Editing a nanobody against class IV adenylate cyclase, one trial at a time

The target is class IV adenylate cyclase from Planctomycetaceae, and the sequence used here may be one domain of it.

Target sequence: MATSAGNLRCGQRKATDMTIEVEAKFPIPNPAMLIARAEELGIRFSETPVLEQDEYFNHPARDFRQTDEALRIRRTGDELILTWKGPRIDTVSKSRRELEAPFTVPQSDLESRLQDLTGILLALGFTQSGSVRKLRRSATLEFEGRLFHCSLDDVNGLPLHAELETLCEDSQQPDALQSLLRLARQLNLQQQERRSYLELVLTSVRDG

Starting nanobody, numbered sequentially along the chain: EVQLVESGGGLVQAGGSLRLSCVASGITLSDNYLAWYRQPPGNERDWVATIWNGREFYADSVKGRFTVSRDNAKNTLYLQMNSLEPEDTATYYCWDDFSNIWGQGTLVTVSS

Predicted complex (target, then binder):
Amino acid sequence: MATSAGNLRCGQRKATDMTIEVEAKFPIPNPAMLIARAEELGIRFSETPVLEQDEYFNHPARDFRQTDEALRIRRTGDELILTWKGPRIDTVSKSRRELEAPFTVPQSDLESRLQDLTGILLALGFTQSGSVRKLRRSATLEFEGRLFHCSLDDVNGLPLHAELETLCEDSQQPDALQSLLRLARQLNLQQQERRSYLELVLTSVRDG
Amino acid sequence: EVQLVESGGGLVQAGGSLRLSCVASGITLSDNYLAWYRQPPGNERDWVATIWNGREFYADSVKGRFTVSRDNAKNTLYLQMNSLEPEDTATYYCWDDFSNIWGQGTLVTVSS
């Protein structure tokens, strides 16, 4: 999120200026077939998997389960990322308005900074609502003039999944969604999972 | 404190096998992401293999020849290396993602 200049813009963004994350998730019964198909399209997933550790938060005065929002702190490598996602904006995908604040810190500072960020949320009345840990292999590609992120995800307690996502402005969301669906079709990704990984993980714990 | 101790390296002829061990202390293997890396002479460290959540992950160069496994009771990560090639010659390291701690490494030399 780049701003041109001036302190008058800091903290004054309109809701319509928020980034839309256009995203779809797919269960992957045969990851070898997806990898082979992606390679035919010039998509190579990263060789080294990366661990993502997500802590999710809720608030008793604003129940995100009712509002369909998400608030999380993600640790990945030397980054901590505070993310808010708004309600899903369509019935086809997992598209949401999104705000992200990344923090790059030395590895020795990650734990203390994570504790501070968590502590700030707790002091404001948020509560931890769950966590998701996954190993992710990623690829990026341009498709129909858009930069897409593709991932293969191994989430604790779940079968393998793939995600496709792209970021856009509000006015672009319908076109971005159609581009995403066309890319998914070329990758032979068919049946979407619209529930979040957090929802799936929490359901898996109950069923176990 | 976190410590990782690798063992099992040595000199072996091409086509041979070795089994490496990484004994962890100060962390619980089942709760942490650990991985095998290797550093060929004069080169950077490259990821080799990981086991996580009951699934095994491998670099393309070692698939079908190496097997990663773990023993949670001994807090030990293993790397079984079969059909070794001279290109596998490297110092092999165990790495813990969270603490960014590496073991001392164990040297594997594969002669032709």
């Amino acid at each position: 999120m780049a701003t041109s200049a001036g302190n008058l813009r800091c903290g004054q963004r309109k809701a319509t200026d928020m980034t839309i994350e256009v995203e779809a998730k797919f269960p992957i019964p045969n990851p070898a077939m997806l990898i082979a198909r992606a390679e035919e399209l010039g998509i190579r997933f990263s060789e080294t998997p990366v661990l993502e550790q997500d802590e999710y938060f809720n608030h008793p005065a604003r129940d995100f389960r009712q509002t369909d929002e998400a608030l999380r702190i993600r640790r990945t490598g030397d980054e901590l990322i505070l993310t808010w996602k708004g309600p899903r904006i369509d019935t086809v995908s997992k598209s949401r308005r999104e705000l992200e604040a990344p923090f790059t810190v030395p590895q020795s500072d990650l734990e203390s900074r994570l504790q501070d960020l968590t502590g700030i949320l707790l002091a404001l009345g948020f509560t931890q609502s769950g966590s998701v840990r996954k190993l992710r292999r990623s690829a990026t590609l341009e498709f129909e003039g858009r930069l897409f992120h593709c991932s293969l995800d191994d989430v604790n307690g779940l079968p393998l999944h793939a995600e496709l996502e792209t970021l856009c402005e509000d006015s672009q969301q319908p076109d971005a969604l159609q581009s995403l669906l066309r890319l998914a079709r070329q990758l032979n990704l068919q049946q979407q999972e619209r529930r979040s990984y957090l929802e799936l993980v929490l359901t898996s714990v109950r069923d176990g | 404190e976190v410590q990782l101790v690798e063992s099992g390296g040595g000199l072996v002829q091409a086509g041979g096998s070795l089994r490496l061990s990484c004994v962890a202390s100060g962390i619980t293997l089942s709760d942490n992401y650990l991985a095998w890396y290797r550093q060929p002479p004069g080169n950077e460290r490259d990821w080799v293999a990981t086991i996580w959540n009951g699934r095994e992950f491998y670099a393309d160069s070692v698939k079908g020849r190496f097997t990663v496994s773990r023993d949670n009771a001994k807090n030990t990560l293993y790397l079984q290396m079969n059909s070794l090639e001279p290109e596998d010659t490297a110092t092999y390291y165990c790495w813990d993602d969270f603490s960014n701690i590496w073991g001392q490494g164990t040297l594997v030399t594969v002669s032709s």

All the structures and binding outcomes below are computed, the outcomes coming from a model's own scoring of the interface, and nothing was measured in a lab.

The first trial pairs two mutations, Arg55 to Phe in CDR2 and Asp97 to Leu in CDR3. In the starting design, Arg55 lies against the target's Asp154 and Leu160 and forms a salt bridge with Asp154, while Asp97 makes only slight contact with the target's Leu51 and Arg75. For this pair, predicted binding to the target goes sharply downward, so the starting design remains the current lead. The model can't settle on a trustworthy placement for the variant, so there are no new contacts to read. A likely factor is that phenylalanine has no charge to offer Asp154, though the trial doesn't separate the two mutations.

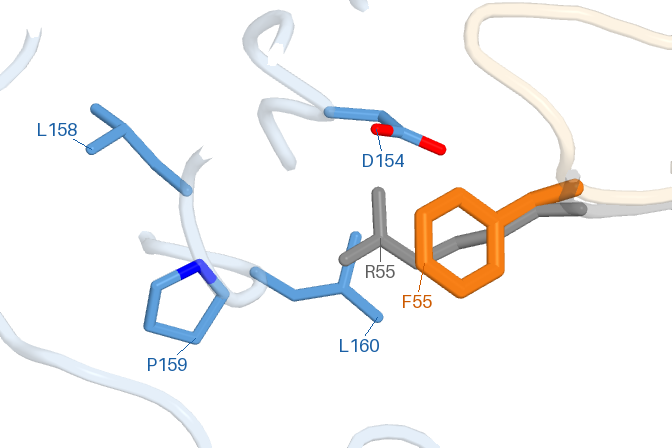
Arg55 to Phe, laid onto the earlier design's pose, near the target's Asp154 and Leu160, with the old side chain in gray, the new one in orange and the target's residues in blue. Here and below, any dashes link polar atoms that lie close in one sampled model; only those that persist from model to model count as bonds in the text.

The second trial changes Tyr33 to Phe in CDR1 and Asp97 to Trp in CDR3. Tyr33 rests against two target leucines, Leu51 and Leu135, and Asp97 again has only its light touch on Leu51 and Arg75. Here's what the pair does to this binder: it is predicted to lower affinity, and the lead stands. No reliable pose emerges. Tyr33 to Phe removes just a hydroxyl, whereas Asp97 to Trp puts a large aromatic ring where a small charged side chain was, so the second may be the more disruptive, but that is a guess.

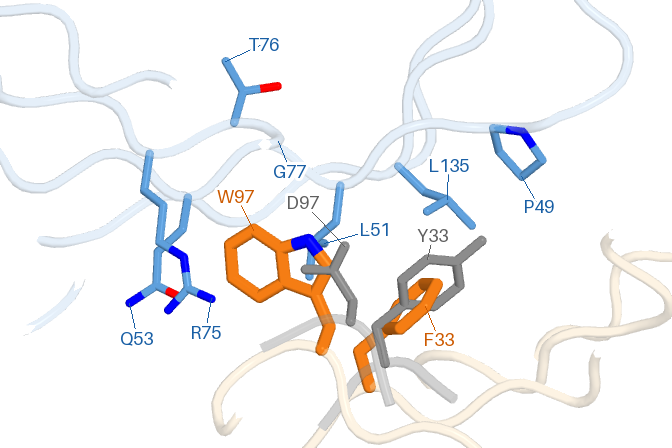
Tyr33 to Phe and Asp97 to Trp, beside the target's Leu51, Arg75 and Leu135.

Next come Asn32 to Gln in CDR1 and Trp52 to Ile in CDR2. Asn32 only grazes the target's Arg133. Trp52 is the broadest contact in the starting design, covering the target's Leu51, Arg133, Lys134, Leu135, Asp154 and Asn156. Summary for the pair: a large predicted setback, and neither mutation is kept. The model loses confidence in where the binder sits. Isoleucine is much smaller than tryptophan and has no aromatic ring, so it probably can't cover the same six residues.

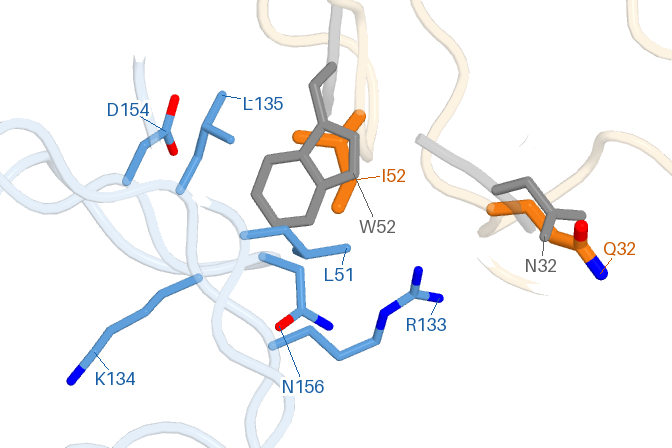
Trp52 to Ile and Asn32 to Gln, near the target's Leu51, Arg133, Leu135 and Asp154.

The fourth trial combines Asn53 to Ser in CDR2 with Asn100 to Gly in CDR3. Asn53 sits lightly against the target's Asp154, Val155 and Asn156, and Asn100 lies against the target's Gln107. The double variant's predicted affinity for the target decreases, leaving the lead as it was. Ser53 does pick up a hydrogen bond to Asn156, but Gly100 keeps only a trace of contact with Gln107. Glycine has no side chain to fill that spot, which may outweigh the new bond.

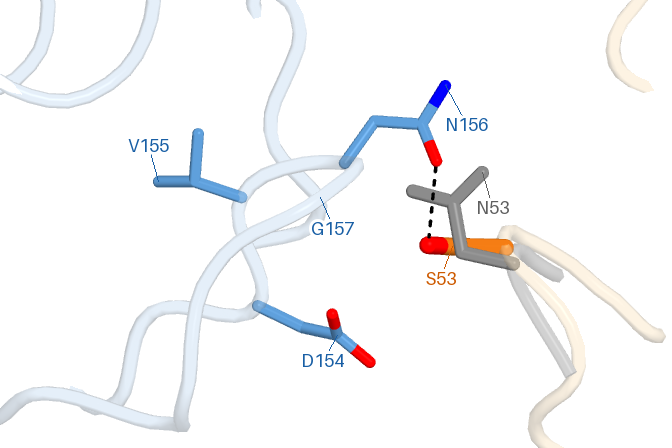
Asn53 to Ser, facing the target's Asp154, Val155, Asn156 and Gly157.

Trial five takes Asp31 to Ile in CDR1 and Phe98 to Tyr in CDR3. Asp31 uses its backbone to hydrogen-bond the target's Arg133, and Phe98 lies against the target's Arg75. Mutant: Asp31 to Ile plus Phe98 to Tyr; predicted classification: affinity-reducing. The lead doesn't change. Ile31 keeps the backbone bond to Arg133, Tyr98 trades its packing for a backbone bond to Arg75, and the binder's Asn53 gains a bond to the backbone of the target's Gly157. On paper that is no poorer a set of contacts, so they don't explain the result.

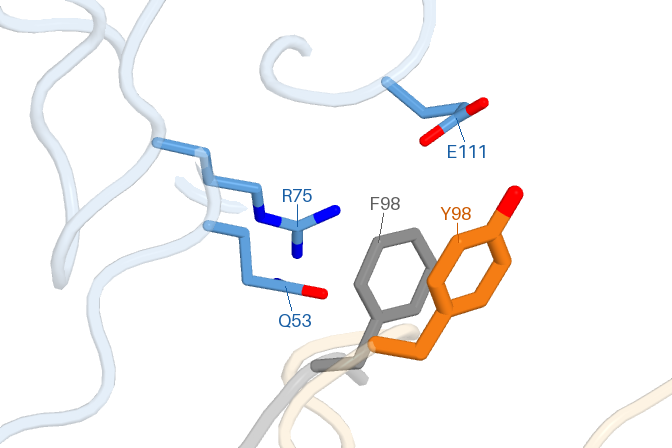
Phe98 to Tyr, near the target's Gln53, Arg75 and Glu111.

The sixth trial repeats Phe98 to Tyr, this time with Tyr33 to Gly. The residues being replaced are the ones against Arg75 and against the Leu51 and Leu135 pair, respectively. For this combination, predicted binding to the target moves strongly downward, and the lead holds. The model offers no dependable pose. Glycine removes the whole side chain that met the two leucines, a plausible reason for the size of the drop.

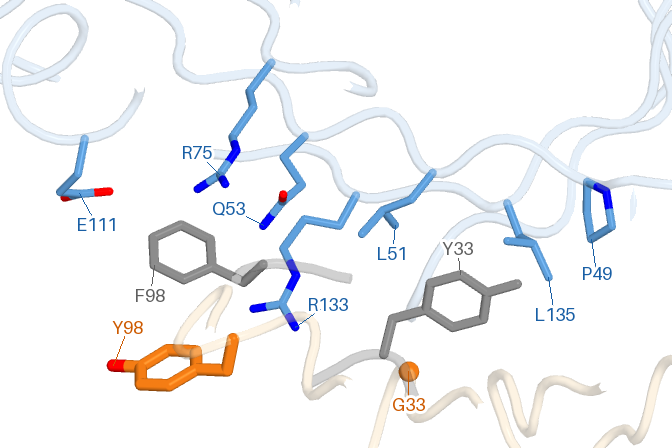
Tyr33 to Gly and Phe98 to Tyr, with the target's Leu51, Arg75 and Leu135.

Trial seven introduces two acids in CDR2, Asn53 to Asp and Ala59 to Asp. Asn53 lies near the target's Asp154, and Ala59 rests on the target's Glu47. Here's what the pair does to this binder: it is expected to lower affinity by a wide margin, so both mutations are dropped. Again the placement is uncertain. Each new negative charge would sit near a negative residue of the target, so repulsion is a reasonable inference.

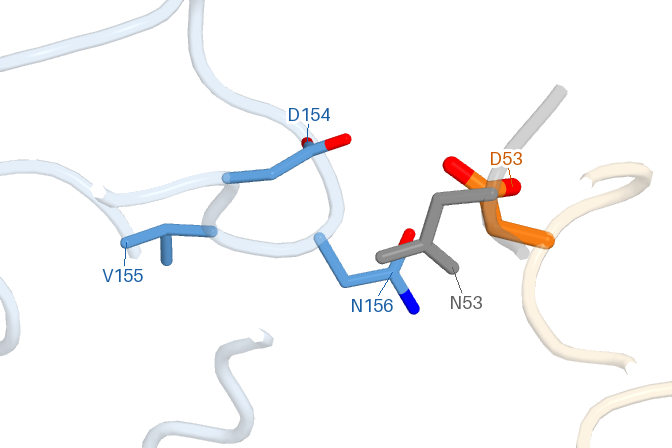
Asn53 to Asp, beside the target's Asp154, Val155 and Asn156.

The eighth trial changes Arg55 to Asn in CDR2 and Ser99 to Asn in CDR3. Arg55 has the salt bridge with Asp154 and contact with Leu160, while Ser99 has no steady contact with the target. Summary for the pair: a predicted improvement. Both mutations carry forward, and the current lead now has Asn55 and Asn99. Asn55 replaces the salt bridge with a hydrogen bond to Asp154, Asn99 still has no steady contact, and Asn53 gains a bond to the backbone of Gly157. That extra bond may help, but the contacts don't clearly account for the gain.

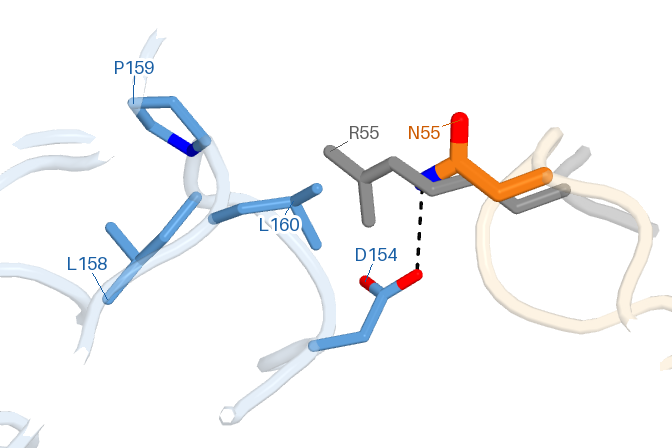
Arg55 to Asn, near the target's Asp154, Leu158, Pro159 and Leu160.

On that new lead, the ninth trial tests Tyr33 to Lys with Phe98 to Trp. Tyr33 still lies against Leu51 and Leu135, and Phe98 now makes a backbone hydrogen bond to Arg75. The double variant's predicted affinity for the target decreases greatly, and the lead is kept. The model finds no pose it trusts. Lysine brings a positive charge to a spot lined by two leucines, which is probably unfavorable.

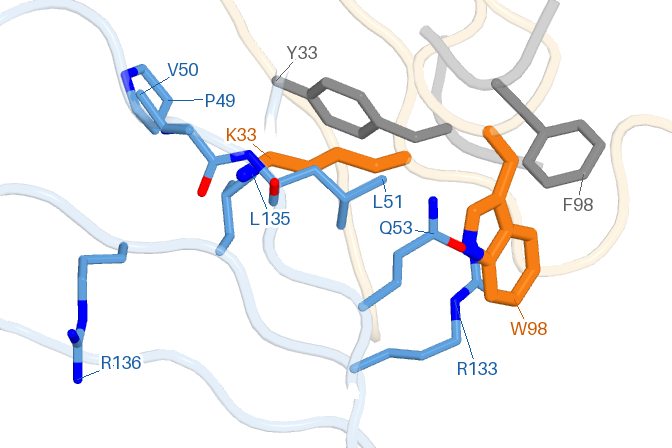
Tyr33 to Lys and Phe98 to Trp, laid onto the earlier design's pose, with the target's Leu51, Gln53, Arg133 and Leu135.

The tenth trial takes Asn53 to His and Asn100 to Ser. In the current lead, Asn53 is busy: its side chain hydrogen-bonds Asp154 and the backbone of Val155, Gly157 and Leu158, and it lies against Asp154 and Asn156. Asn100 rests on Gln107. Mutant: Asn53 to His plus Asn100 to Ser; predicted classification: strongly affinity-reducing. The lead is unchanged, and no firm pose is available. Histidine's ring is bulkier than asparagine's compact amide and may not fit the same bonding network.

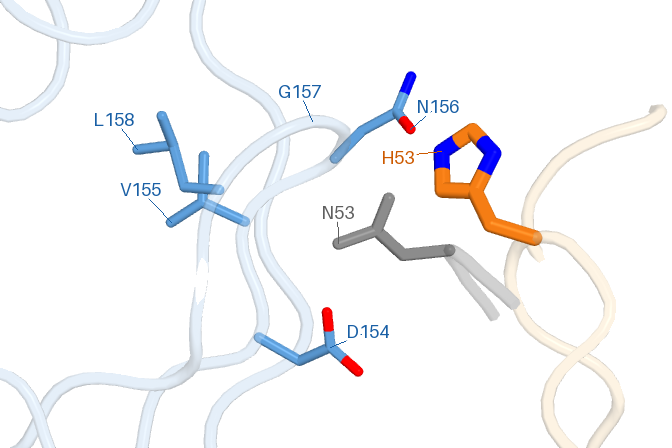
Asn53 to His, surrounded by the target's Asp154, Val155, Asn156, Gly157 and Leu158.

Trial eleven works on two CDR2 neighbors, Asn55 to Arg, which restores the starting residue, and Phe57 to Tyr. Asn55 has its hydrogen bond to Asp154, and Phe57 lies against Leu135 and Asp154. For this pair, predicted binding to the target goes strongly upward. The current lead now carries Arg55, Tyr57 and the earlier Asn99. Arg55 regains its salt bridge with Asp154 and its contact with Leu160. Tyr57 keeps Phe57's contacts and adds a hydrogen bond to Asp154, while the binder's Asp60 settles against Glu47 and Asn100 bonds to Gln107. Two polar groups now engage Asp154 where one did before, a likely source of the gain, though the mutations aren't separated.

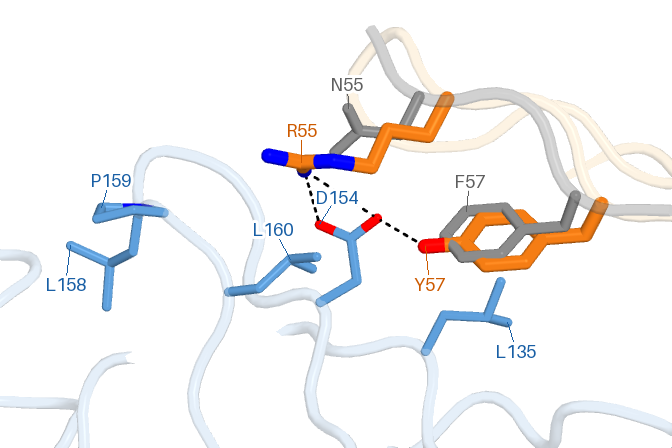
Phe57 to Tyr and Asn55 to Arg, with the target's Leu135, Asp154 and Leu160.

The twelfth trial changes Arg55 to Leu and Asn100 to Tyr. Arg55 holds the salt bridge to Asp154, and Asn100 both bonds to and rests on Gln107. Here's what the pair does to this binder: it is predicted to lower affinity substantially, and the lead stays put. Leu55 reaches only Leu160. Tyr100 spreads over Arg75, Gln107 and Leu110, but the backbone bond from Asp97 to Arg75 disappears. Leucine can't pair with Asp154's charge, and the wider contact at 100 evidently doesn't compensate.

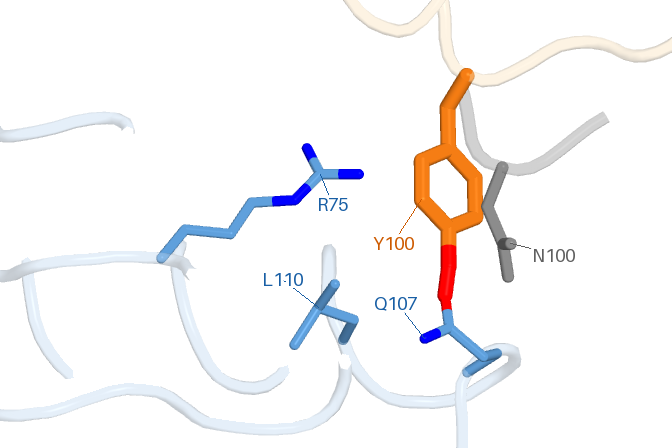
Asn100 to Tyr, near the target's Arg75, Gln107 and Leu110.

Trial thirteen brings in two lysines, Tyr33 to Lys and Arg55 to Lys. The first replaces the ring against Leu51 and Leu135, the second the arginine paired with Asp154. Summary for the pair: a large predicted setback, with no reliable pose and no change to the lead. Lys55 keeps the positive charge, so a charged group facing the two leucines at 33 is the more likely problem, though the trial can't prove it.

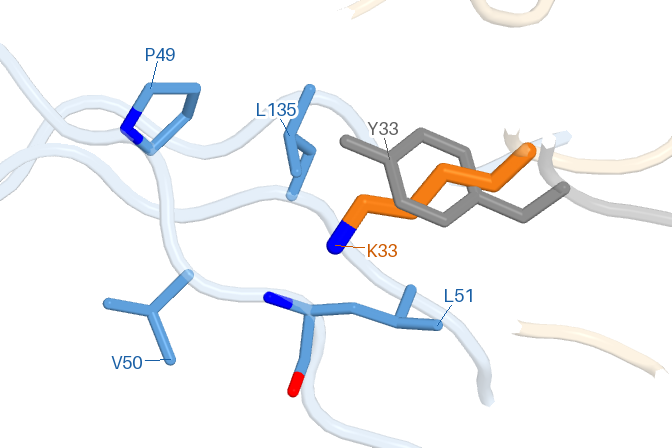
Tyr33 to Lys, beside the target's Pro49, Val50, Leu51 and Leu135.

The fourteenth trial combines Asn53 to Lys with Asp97 to Glu. Asn53 has its network around Asp154 to Leu158, and Asp97 now lies against Leu51 with a backbone bond to Arg75. The double variant's affinity for the target is predicted to decrease greatly, and neither mutation is retained. Lys53 gains a salt bridge with Asp154 and still bonds to the backbone of Val155 and Leu158, but not Gly157. Glu97 has only faint contact with Leu51 and Gly77, and Asn100 loses its bond to Gln107. The losses around CDR3 may outweigh the new salt bridge.

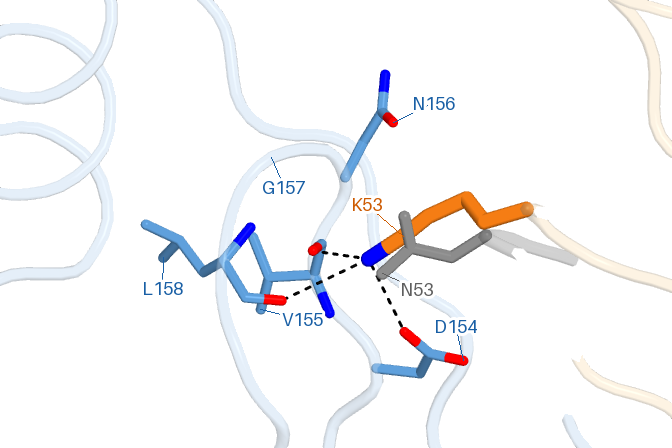
Asn53 to Lys, near the target's Asp154, Val155, Asn156, Gly157 and Leu158.

Trial fifteen puts leucine at two places, Asp31 to Leu and Phe98 to Leu. Asp31 now only brushes Arg133, while Phe98 lies against Leu51, Gln53 and Arg133 and makes a backbone bond to Arg75. Mutant: Asp31 to Leu plus Phe98 to Leu; predicted classification: affinity-reducing. The lead remains. Leu31 has no steady contact, and Leu98 keeps the backbone bond but none of the packing. Leucine lacks phenylalanine's broad aromatic ring, which probably matters here.

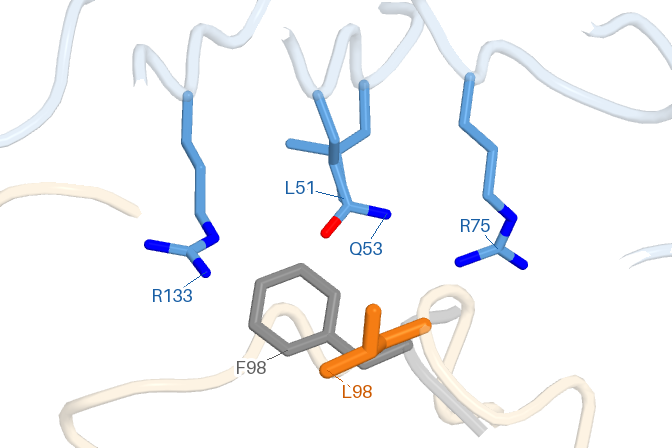
Phe98 to Leu, with the target's Leu51, Gln53, Arg75 and Arg133.

In the sixteenth trial, Tyr33 becomes Met and Asn53 becomes Tyr. Tyr33 is the contact for Leu51 and Leu135, and Asn53 the hub of hydrogen bonds to the Asp154 to Leu158 stretch. For this pair, predicted binding to the target heads steeply downward, and the lead is retained. Met33 still meets both leucines, but Tyr53 touches only Asn156, and the backbone bonds from Asp97 and Phe98 to Arg75 are gone. The lost hydrogen bonds at 53 are a likely part of the cost.

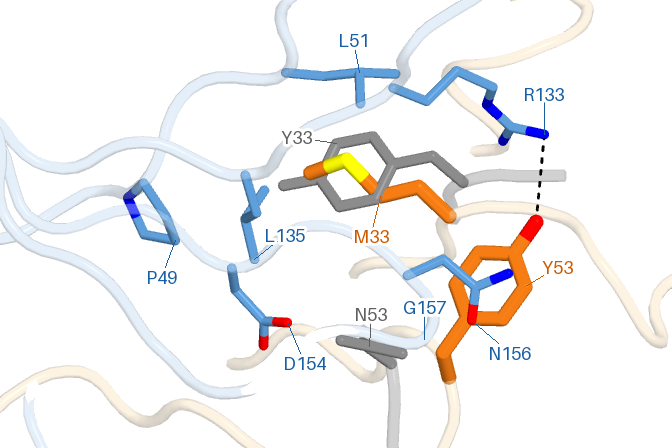
Asn53 to Tyr and Tyr33 to Met, near the target's Leu51, Leu135, Asp154 and Asn156.

Trial seventeen tests Tyr57 to Arg with Phe98 to Trp. Tyr57 lies against Leu135 and Asp154 and bonds to Asp154, and Phe98 covers Leu51, Gln53 and Arg133. Here's what the pair does to this binder: it is predicted to lower affinity by a large amount, so the lead keeps Tyr57 and Phe98. Arg57 holds its neighbors and forms a salt bridge with Asp154. Trp98 keeps its backbone bond to Arg75 but touches only Gln53 otherwise, Asp60 loses its packing on Glu47, and Asn100 its bond to Gln107. The lost contacts may explain the drop, but not which mutation causes them.

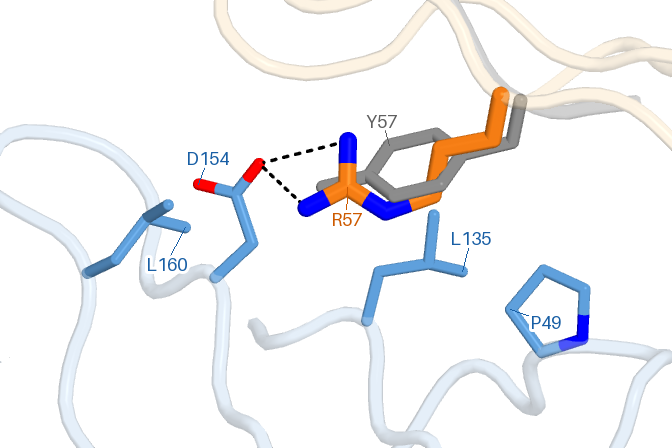
Tyr57 to Arg, beside the target's Leu135, Asp154 and Leu160.

The eighteenth trial changes Asn53 to Ile and Asn100 to His. Asn53 has its hydrogen-bond network, and Asn100 its bond and packing with Gln107. Summary for the pair: a large predicted setback, and the lead is unaltered. His100 keeps both contacts with Gln107 and adds a hydrogen bond to Arg75, while Ile53 touches only Asn156. Isoleucine's side chain can't form hydrogen bonds, so the loss at 53 is the likelier cause.

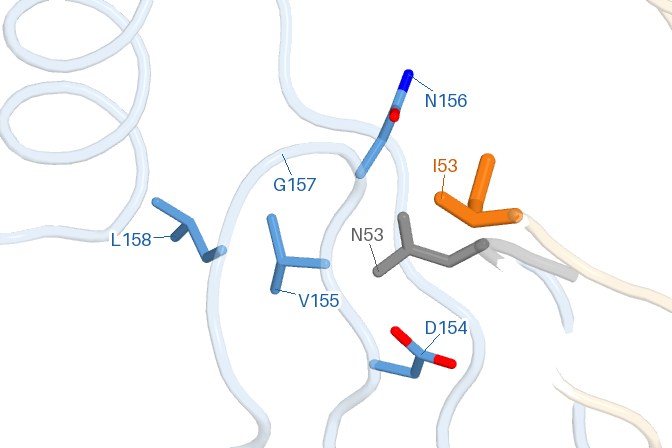
Asn53 to Ile, with the target's Asp154, Val155, Asn156, Gly157 and Leu158.

That was the last trial, and the best design overall is the lead from trial eleven. It differs from the starting nanobody by Ser99 to Asn and Phe57 to Tyr, with Arg55 back in place, and it is predicted to bind far better than the start.

Final design: EVQLVESGGGLVQAGGSLRLSCVASGITLSDNYLAWYRQPPGNERDWVATIWNGREYYADSVKGRFTVSRDNAKNTLYLQMNSLEPEDTATYYCWDDFNNIWGQGTLVTVSS

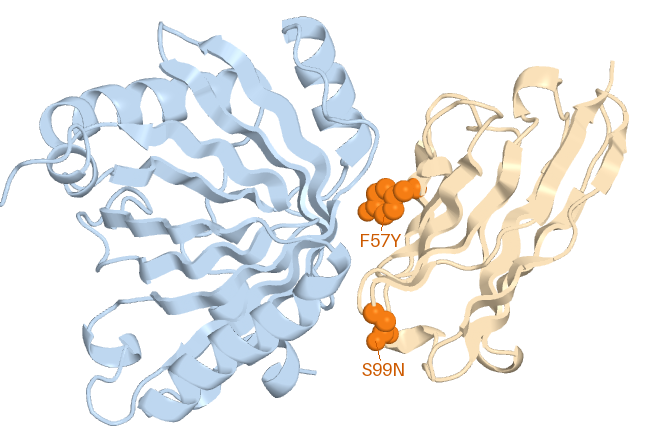
The whole final complex, with the target in pale blue, the binder in pale orange and the side chains that differ from the start as orange spheres.

What does this target want from a binder? The predictions favor a CDR2 built around the target's Asp154. Position 55 does best as arginine in the final setting. Asparagine also appeared in an improved design, while phenylalanine, leucine and lysine all came with losses. Position 57 favors tyrosine, an aromatic ring that can also hydrogen-bond; arginine there coincided with a large drop despite its salt bridge. Position 53 favors asparagine, small, neutral and able to hydrogen-bond several neighbors at once. Serine, aspartate, histidine, lysine, tyrosine and isoleucine all accompanied losses.

Around the target's Leu51 and Leu135, the predictions favor large aromatics: tyrosine at 33 and tryptophan at 52. Lysine at 33 looks especially unsuitable, and the single test at 52, a smaller isoleucine, came with a large loss. In CDR3, phenylalanine at 98 was never bettered by tyrosine, tryptophan or leucine, and aspartate at 97 and asparagine at 100 also outlasted every replacement. Asn99 belongs to the best design, but it has no steady contact and its share of the gain is unknown.

The things to avoid are extra negative charge near the target's Glu47 and Asp154, charge against the two leucines, and trading a well-connected side chain for one new contact. Since every trial changed two residues, these remain preferences suggested by the predictions, and single mutations would be the way to test them.